# Designing an antibody against a Kocuria carbohydrate-binding module

The target is a glycosyl hydrolase family 98 putative carbohydrate-binding module domain-containing protein from Kocuria, possibly just one domain of it.

Target sequence: MEYNLSRKYKMFRASLGVDDSSADTTAQYDVRIYVDGVERYRDEVGFGEVKDIAVPVSGKLRLRIVATLVHSSGDSTLALGNARLEY

Starting antibody Fv, numbered sequentially along each chain: VH: EVQLVESGGGLVQPGGSLRLSCAASGFEIYGFRMHWVRQAPGKGLEWVASIKPSESTTYYADSVKGRFTISADTSKNTAYLQMNSLRAEDTAVYYCARNGTMRAIGYWGQGTLVTVSS VL: DIQMTQSPSSLSASVGDRVTITCRASQSISFYLAWYQQKPGKAPKLLIYSASHLESGVPSRFSGSRSGTDFTLTISSLQPEDFATYYCQQVYSNPRTFGQGTKVEIK

Structure prediction before any mutation:
């Protein structure tokens, strides 16, 4: 997932979680966030967890979110909630 | 390219203090869990402390709680380990490190030697 | 605290041998187990994360497995550059404890 920032914003905020409707309660995601090609955030998110993220983006052009499913025994979905760019 | 460069090691007397620095490049430390891991001469690895600046969360090994403080200055992209009340058993090479995939430590500095001796 | 009991503490082997190193966790750590290689005078290098996933750039002769709280690092055919000390680490909870290490030496 990508966001165009156009140097307008100071902060990207969102909540990450595995969708509660997911069948796979063992799901674990490795989450990376890049800003202008530089990795600025790394964590993991599993079923039943919610991670509130804040990534500084002042003076930057592009944000990319990459999520990789590391452990799975069924279908799962990673949800990105309340995603926003702040001045 | 991720690089971690430790500094501030040296010889110090028991009861003394030292501050280690870890200068990071190739990433911004704000969003990553940074670690200190030590290795006494001829001995195994011992995890010491970690910090994730974006969450303001710190953790310590029992052996250093109350004596060591991990911190970060995100404007300098640098993590620190303040070591107080040093003991002979704190003698070790201190590695700065960063999480990789799924909490494993994917990136290590070269280490800085701390010697605590009278 | 979670103890990691690593065995053996040392072993001697020849080039081409199959080498197996084990770690036992004192309680469940799920898949949160990493393996590292360390050569004298160098920082450790990550080999395996999540018990069985090979780190990028690590030769395929290295593999990891889990059975309950027992974890195994296997080198299928030992090479000259594999003579080193190997450590497991649980990354499930703080403190993130290491095993004592296994020194692999030339026979």
């Amino acid at each position: 997932m990508e966001y165009n920032l156009s140097r307008k914003y100071k902060m990207f905020r969102a909540s990450l979680g595995v969708d509660d409707s997911s069948a796979d309660t063992t799901a674990q995601y490795d989450v990376r966030i890049y800003v202008d090609g530089v990795e600025r955030y790394r964590d993991e998110v599993g079923f039943g967890e919610v991670k509130d993220i804040a990534v500084p983006v002042s003076g930057k052009l592009r944000l990319r979110i990459v999520a990789t499913l590391v452990h799975s025994s069924g279908d799962s979905t990673l949800a990105l909630g309340n995603a926003r760019l702040e001045y | 390219e991720v690089q971690l460069v430790e500094s501030g090691g040296g010889l110090v007397q028991p009861g003394g203090s030292l501050r280690l620095s870890c200068a990071a490049s190739g990433f911004e430390i704000y969003g990553f869990r940074m670690h200190w891991v030590r290795q006494a001469p001829g001995k195994g690895l011992e995890w010491v402390a970690s910090i994730k600046p974006s969450e303001s969360t710190t953790y310590y090994a029992d052996s250093v709680k109350g004596r060591f403080t991990i911190s970060a200055d995100t404007s300098k992209n640098t993590a620190y380990l303040q070591m107080n009340s040093l003991r002979a058993e704190d003698t070790a090479v201190y590695y700065c490190a960063r999480n990789g995939t799924m909490r494993a430590i994917g990136y290590w500095g070269q280490g800085t030697l701390v010697t605590v001796s009278s | 605290d979670i103890q990691m009991t690593q065995s053996p503490s040392s072993l001697s082997a020849s080039v081409g041998d199959r080498v197996t190193i084990t770690c036992r966790a004192s309680q469940s750590i799920s898949f949160y187990l990493a393996w590292y290689q360390q050569k004298p005078g160098k920082a450790p290098k990550l080999l395996i994360y999540s018990a069985s996933h090979l780190e990028s750039g690590v030769p395929s002769r290295f593999s990891g497995s889990r059975s309950g709280t027992d974890f195994t690092l296997t080198i299928s055919s030992l090479q000259p550059e594999d003579f080193a000390t190997y450590y497991c680490q649980q990354v499930y909870s703080n403190p993130r404890t290491f095993g004592q290490g296994t020194k692999v030496e030339i026979k």

Every structure and outcome here comes from computational prediction, not from experiment.

## The heavy-chain loops and target Arg40 and Arg42

The first design, heavy Glu28Thr + Thr101Glu, is predicted to bind more weakly than the starting antibody, and has no reliable pose. In the parent, heavy Glu28 forms a salt bridge with target Arg40, while heavy Thr101 packs against target Asp30 and hydrogen-bonds to Arg42. Removing one carboxylate and placing another near Asp30 could each cost something.

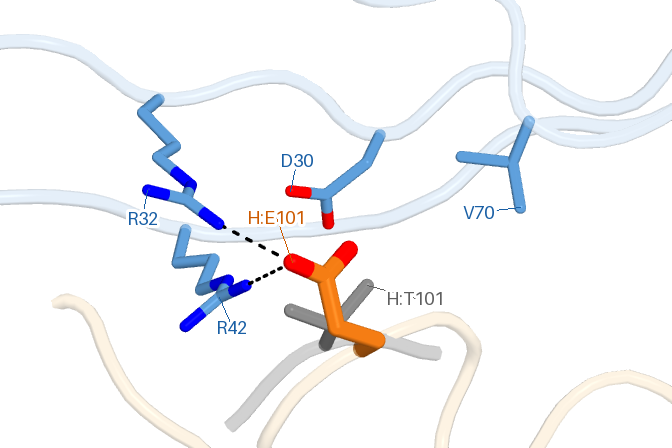
Heavy Thr101Glu near target Asp30 and Arg42, with the old side chain gray, the new one orange and target residues blue. Each close-up shows one of several predicted models, with close polar atoms joined by dashes; the discussion ignores those that don't recur across predictions.

Heavy Phe27His + Phe32Thr + Arg103Lys is predicted to bind more tightly and becomes the parent. Heavy Lys103 keeps the salt bridge to target Glu44, and His27 stays peripheral. Thr32 gives up phenylalanine's packing along target Glu39 to Arg42, but heavy Glu28 gains a backbone hydrogen bond with Glu39 and heavy Tyr30 bonds to the backbone of Ala54. Heavy Lys52 loses its bond to the target Arg42 backbone. CDR-H1 may settle better against the strand, though no single mutation can take the credit.

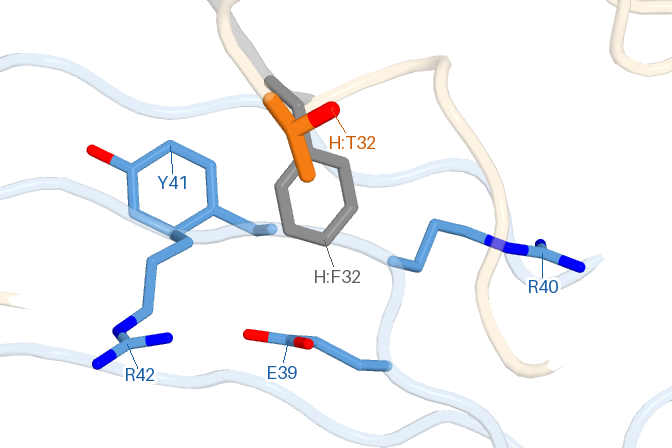
Heavy Phe32Thr beside target Glu39, Arg40, Tyr41 and Arg42.

With heavy Gly31Phe + Thr101Trp and light Tyr49Gln, predicted binding is far weaker and the pose uncertain. The parent's heavy Gly31 pairs its backbone with target Arg40 and Arg42, while light Tyr49 only grazes Val70. Large rings at heavy 31 and 101 may crowd the strand.

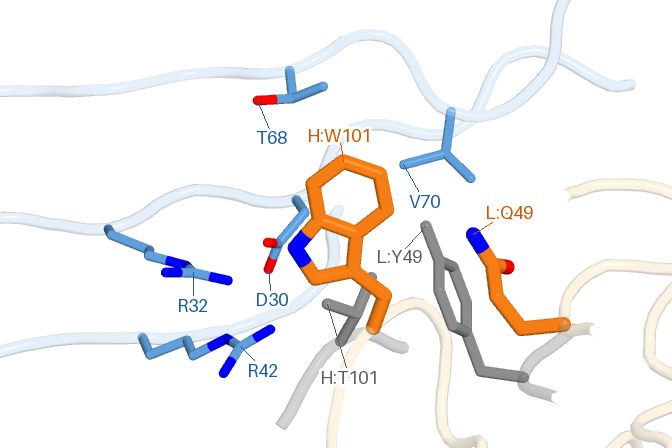
Heavy Thr101Trp and light Tyr49Gln near target Asp30, Arg42 and Val70.

Heavy Arg98Lys + light Phe31Leu leaves predicted binding about the same, so the parent stays. Lysine preserves the salt bridge to target Glu39, along with the like-charge approach to Arg42. Leucine still packs on target His71 but loses Gln28, and heavy His27 gains contact with Glu39.

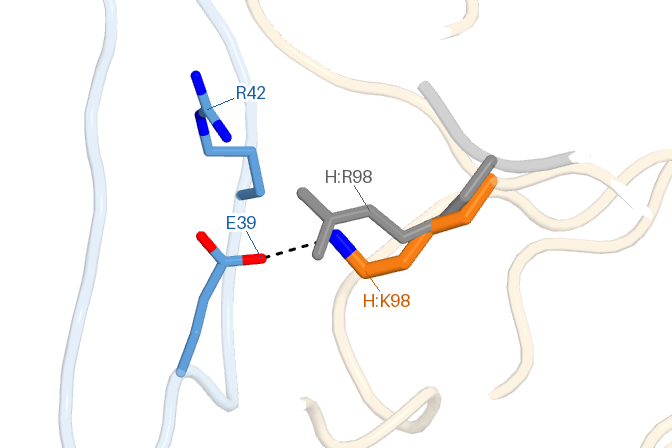
Heavy Arg98Lys with target Glu39 and Arg42.

Heavy Gly31Glu + Arg98His is predicted to bind much more weakly, with no dependable pose. Histidine is shorter than arginine and mostly uncharged, so it probably cannot maintain the bridge to target Glu39. The glutamate also alters a residue whose backbone pairs with the target.

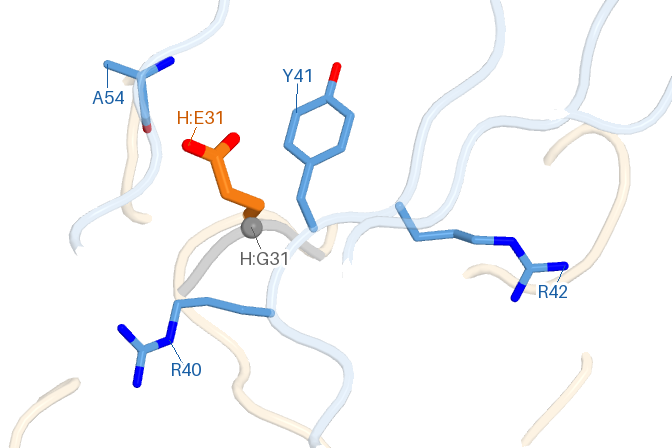
Heavy Gly31Glu, laid onto the parent's pose, near target Arg40, Tyr41 and Arg42.

For heavy Glu28Pro + Lys52Gln, the prediction is much weaker binding and an unresolved pose. These positions supplied salt bridges to target Arg40 and Asp43, and both replacements are neutral. Proline also lacks an amide hydrogen, which could disrupt backbone pairing with target Glu39.

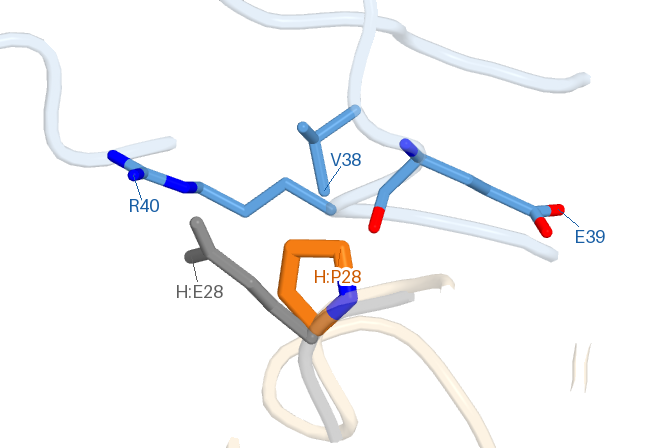
Heavy Glu28Pro, laid onto the parent's pose, beside target Val38, Glu39 and Arg40.

## CDR-H3, CDR-L1 and the patch around target Gln28

Heavy His27Phe + Glu28Asp + Met102Phe is predicted to bind far more weakly and finds no convincing pose. Position 27 has little target contact, and 28 keeps its charge. The likelier problem is heavy 102, where a rigid ring replaces a flexible methionine fitted against target Gln28, Glu44 and Val70.

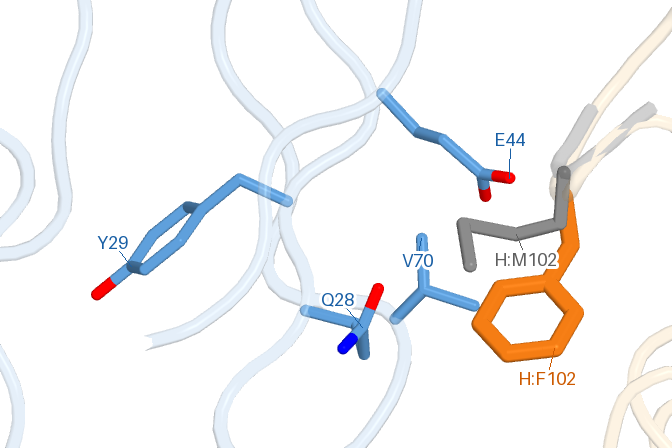
Heavy Met102Phe among target Gln28, Glu44 and Val70.

Combining heavy Gly100Lys + Tyr107Thr with light Phe31Gly gives much weaker predicted binding, without a trustworthy pose. Both heavy residues only brush target Arg42, though a lysine there could be repelled. Glycine at light 31 removes the ring that rested on target Gln28 and His71.

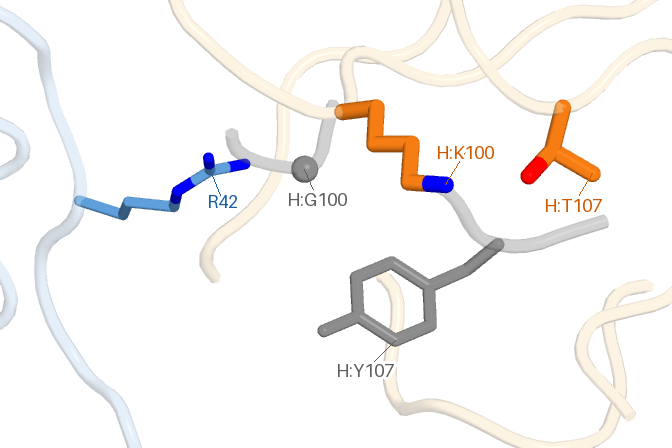
Heavy Gly100Lys + Tyr107Thr near target Arg42.

Heavy Tyr107Ala with light Phe31Gly + Tyr32Phe is also predicted to bind far more weakly, its placement uncertain. The light 31 ring is gone again, and light 32 loses the hydroxyl that could hydrogen-bond to target Gln28. Heavy Tyr107 makes little target contact but might support its own loop.

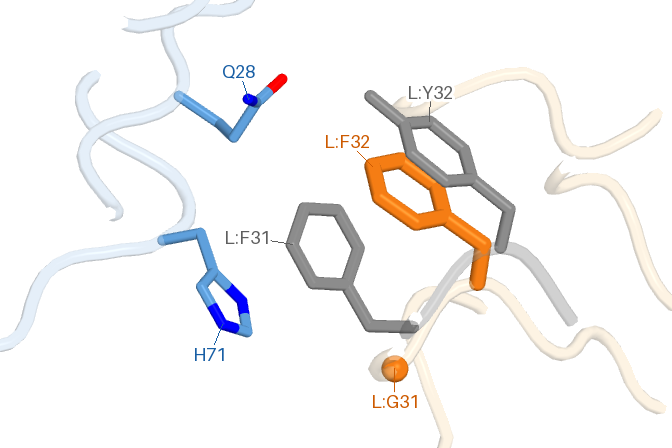
Light Phe31Gly + Tyr32Phe beside target Gln28 and His71.

Predicted binding is much weaker for heavy Met102Tyr + Lys103His, and no firm pose emerges. Another ring takes methionine's place, and histidine is a poor substitute for lysine's positive charge at target Glu44.

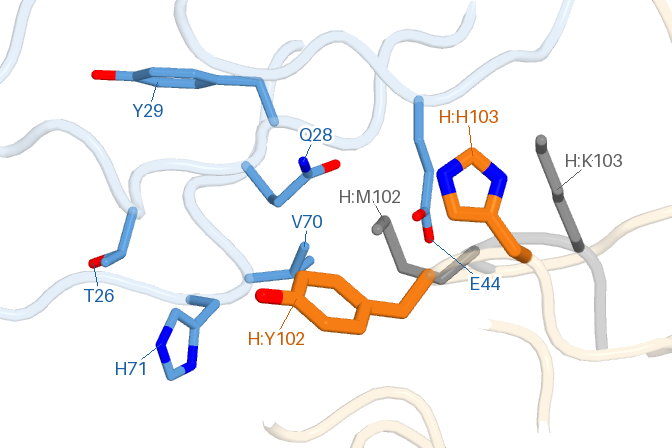
Heavy Met102Tyr + Lys103His near target Gln28, Glu44 and Val70.

Heavy Thr101Ile + Met102Val is predicted to bind far more weakly, again without a reliable pose. Isoleucine has no hydroxyl to offer target Arg42, and valine may be too short to span Gln28, Glu44 and Val70.

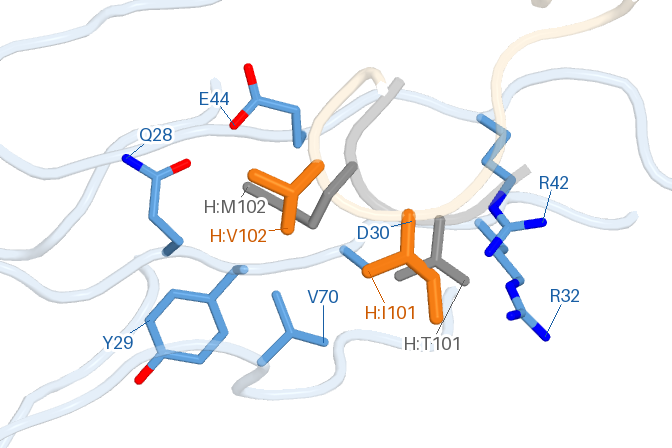
Heavy Thr101Ile + Met102Val near target Asp30, Arg42, Glu44 and Val70.

With heavy Lys52Asn + Met102Phe, the antibody is predicted to bind much more weakly and cannot be placed with confidence. Asparagine cannot form the salt bridge to target Asp43. Neither rings nor valine have fared well at heavy 102, which suggests that methionine's length and flexibility matter, although it never changes alone.

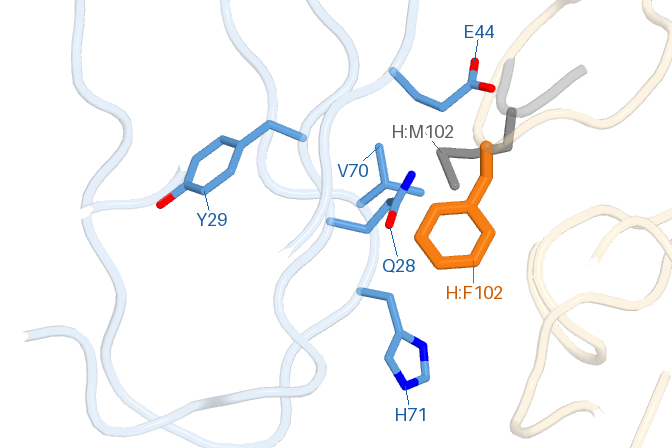
Heavy Met102Phe with target Gln28, Glu44, Val70 and His71.

## CDR-H1 along the target strand

Heavy Glu28Asp + Tyr30Trp is predicted to bind more tightly and is carried forward. Aspartate keeps the salt bridge to target Arg40 and the backbone bond with Glu39, but no longer packs on Val38. Like tyrosine, tryptophan lies against target Arg40 and Pro56 and bonds to the Ala54 backbone. Its broader ring may fit better, but the contacts alone do not explain the gain.

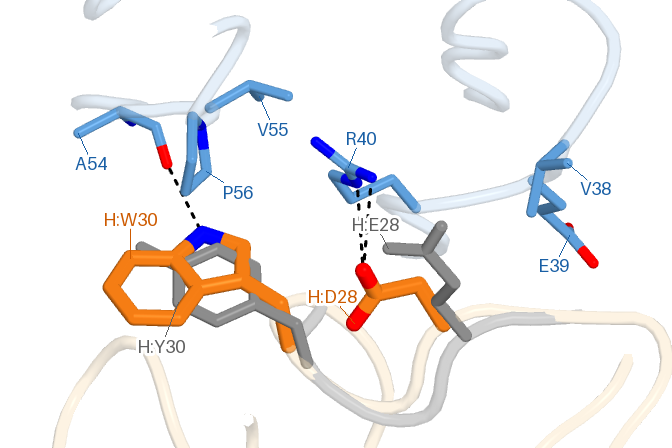
Heavy Glu28Asp + Tyr30Trp near target Glu39, Arg40, Ala54 and Pro56.

Heavy Trp30Leu + light Phe31Leu is predicted to bind far more weakly than this new parent. Heavy Leu30 still touches target Pro56 but loses the Arg40 packing and the Ala54 hydrogen bond. Light Leu31 keeps His71 and loses Gln28. Since that light mutation appeared earlier in a design with little predicted change, the missing tryptophan is the likelier cause.

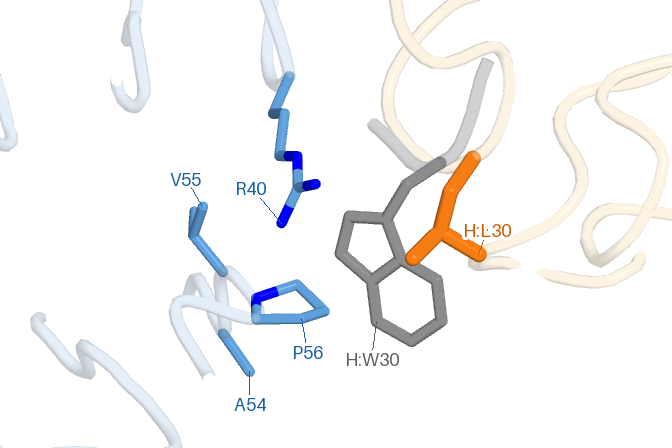
Heavy Trp30Leu beside target Arg40, Ala54 and Pro56.

Heavy Asp28Glu + Gly31Asn brings much weaker predicted binding and an uncertain pose. Glutamate bridged to target Arg40 in earlier parents, so suspicion falls mainly on asparagine. Glycine's small size or backbone freedom may help the loop lie against Arg40 and Arg42.

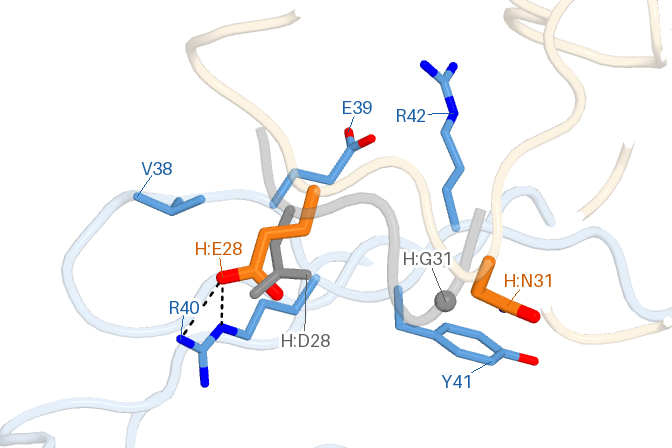
Heavy Asp28Glu + Gly31Asn along target Val38 to Arg42.

Tighter binding is predicted for heavy His27Phe + Thr32Ile, which becomes the parent. Position 27 remains at the margin. Where threonine scarcely met the target, isoleucine packs along Glu39, Arg40, Tyr41 and Arg42, plausibly restoring the original phenylalanine's coverage with less bulk. The gain comes even though heavy Lys103 loses its salt bridge to target Glu44.

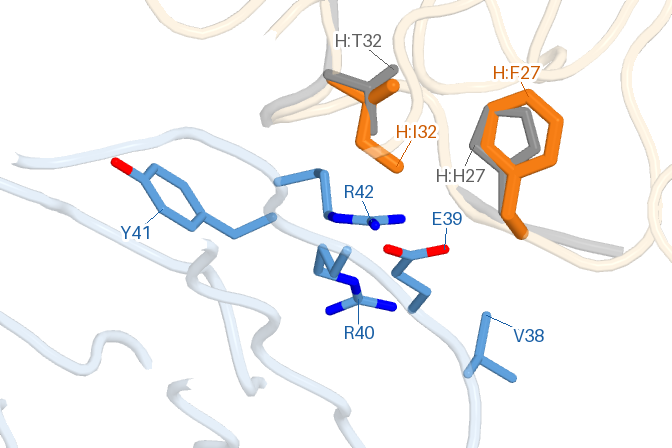
Heavy His27Phe + Thr32Ile along target Val38 to Arg42.

## Heavy 31 and CDR-L1

Heavy Gly31Asp + Arg98Glu with light Phe31His is predicted to bind much more weakly and has no dependable pose. Reversing the charge at heavy 98 sets an acid against its former partner, target Glu39. The design also replaces the strand-pairing glycine and puts a more polar ring by target His71.

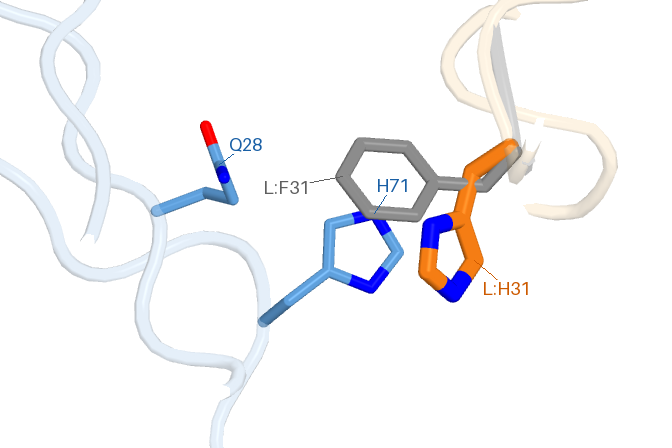
Light Phe31His, laid onto the parent's pose, near target Gln28 and His71.

For heavy Gly31Glu + light Tyr32Glu, predicted binding is far weaker, so the parent stays. Heavy Glu31 keeps the backbone bonds to target Arg40 and Arg42 and adds contacts with Tyr41 and Ala54, so a side chain here need not break the pairing. Heavy Met102 gains a backbone bond to target Asp30 and Lys103 regains its salt bridge, but heavy Trp30 slips off Arg40. Light Glu32 loses tyrosine's hydrogen bond to target Gln28 and its packing on Glu44, which may repel the new acid. These losses apparently outweigh the additions.

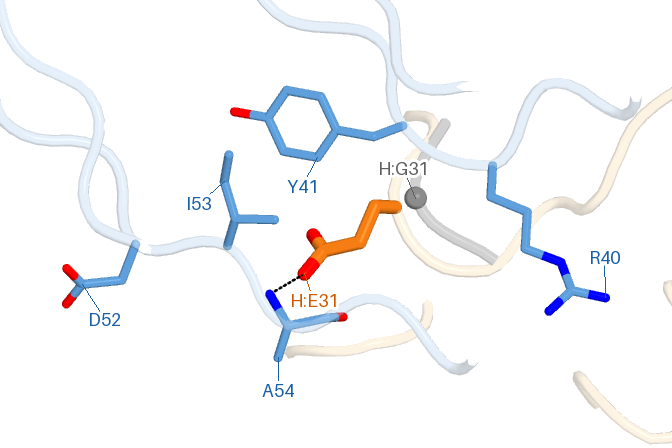
Heavy Gly31Glu near target Arg40, Tyr41 and Ala54.

## The whole interface

The best design is the parent made by heavy His27Phe + Thr32Ile. Relative to the start, it carries heavy Glu28Asp + Tyr30Trp + Phe32Ile + Arg103Lys and is predicted to bind far more tightly, with a confidently modelled interface.

Final sequence: VH: EVQLVESGGGLVQPGGSLRLSCAASGFDIWGIRMHWVRQAPGKGLEWVASIKPSESTTYYADSVKGRFTISADTSKNTAYLQMNSLRAEDTAVYYCARNGTMKAIGYWGQGTLVTVSS VL: DIQMTQSPSSLSASVGDRVTITCRASQSISFYLAWYQQKPGKAPKLLIYSASHLESGVPSRFSGSRSGTDFTLTISSLQPEDFATYYCQQVYSNPRTFGQGTKVEIK

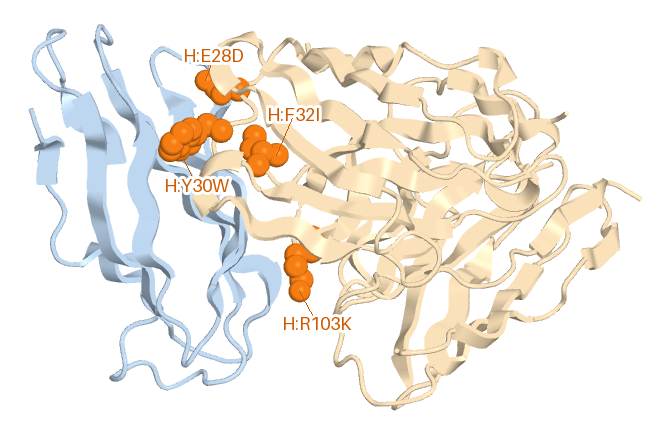
The final complex, with the target pale blue, the antibody pale orange and side chains that differ from the start as orange spheres.

The predictions favor a CDR-H1 that pairs its backbone with the target strand from Glu39 to Arg42. That goes with an acid at heavy 28 for target Arg40, a hydrogen-bonding aromatic at heavy 30 for Ala54 and Pro56, glycine at heavy 31, and a compact hydrophobic residue such as isoleucine at heavy 32.

Around this strand, they favor positive charges at heavy 52 and 98 for target Asp43 and Glu39, and lysine at heavy 103 beside Glu44. Heavy Thr101 supplies a small polar partner for Arg42, and flexible Met102 covers Gln28, Glu44 and Val70. On the light chain, they favor a hydrophobic residue at 31 against target His71 and tyrosine at 32 for Gln28.

Designs that replace heavy Gly31, Thr101 or Met102, shrink heavy 30 to leucine, remove the charges at heavy 28, 52 or 98, or strip back light 31 and 32 are all predicted to bind more weakly. Those changes are best avoided, with the caveat that each was tried only alongside other mutations.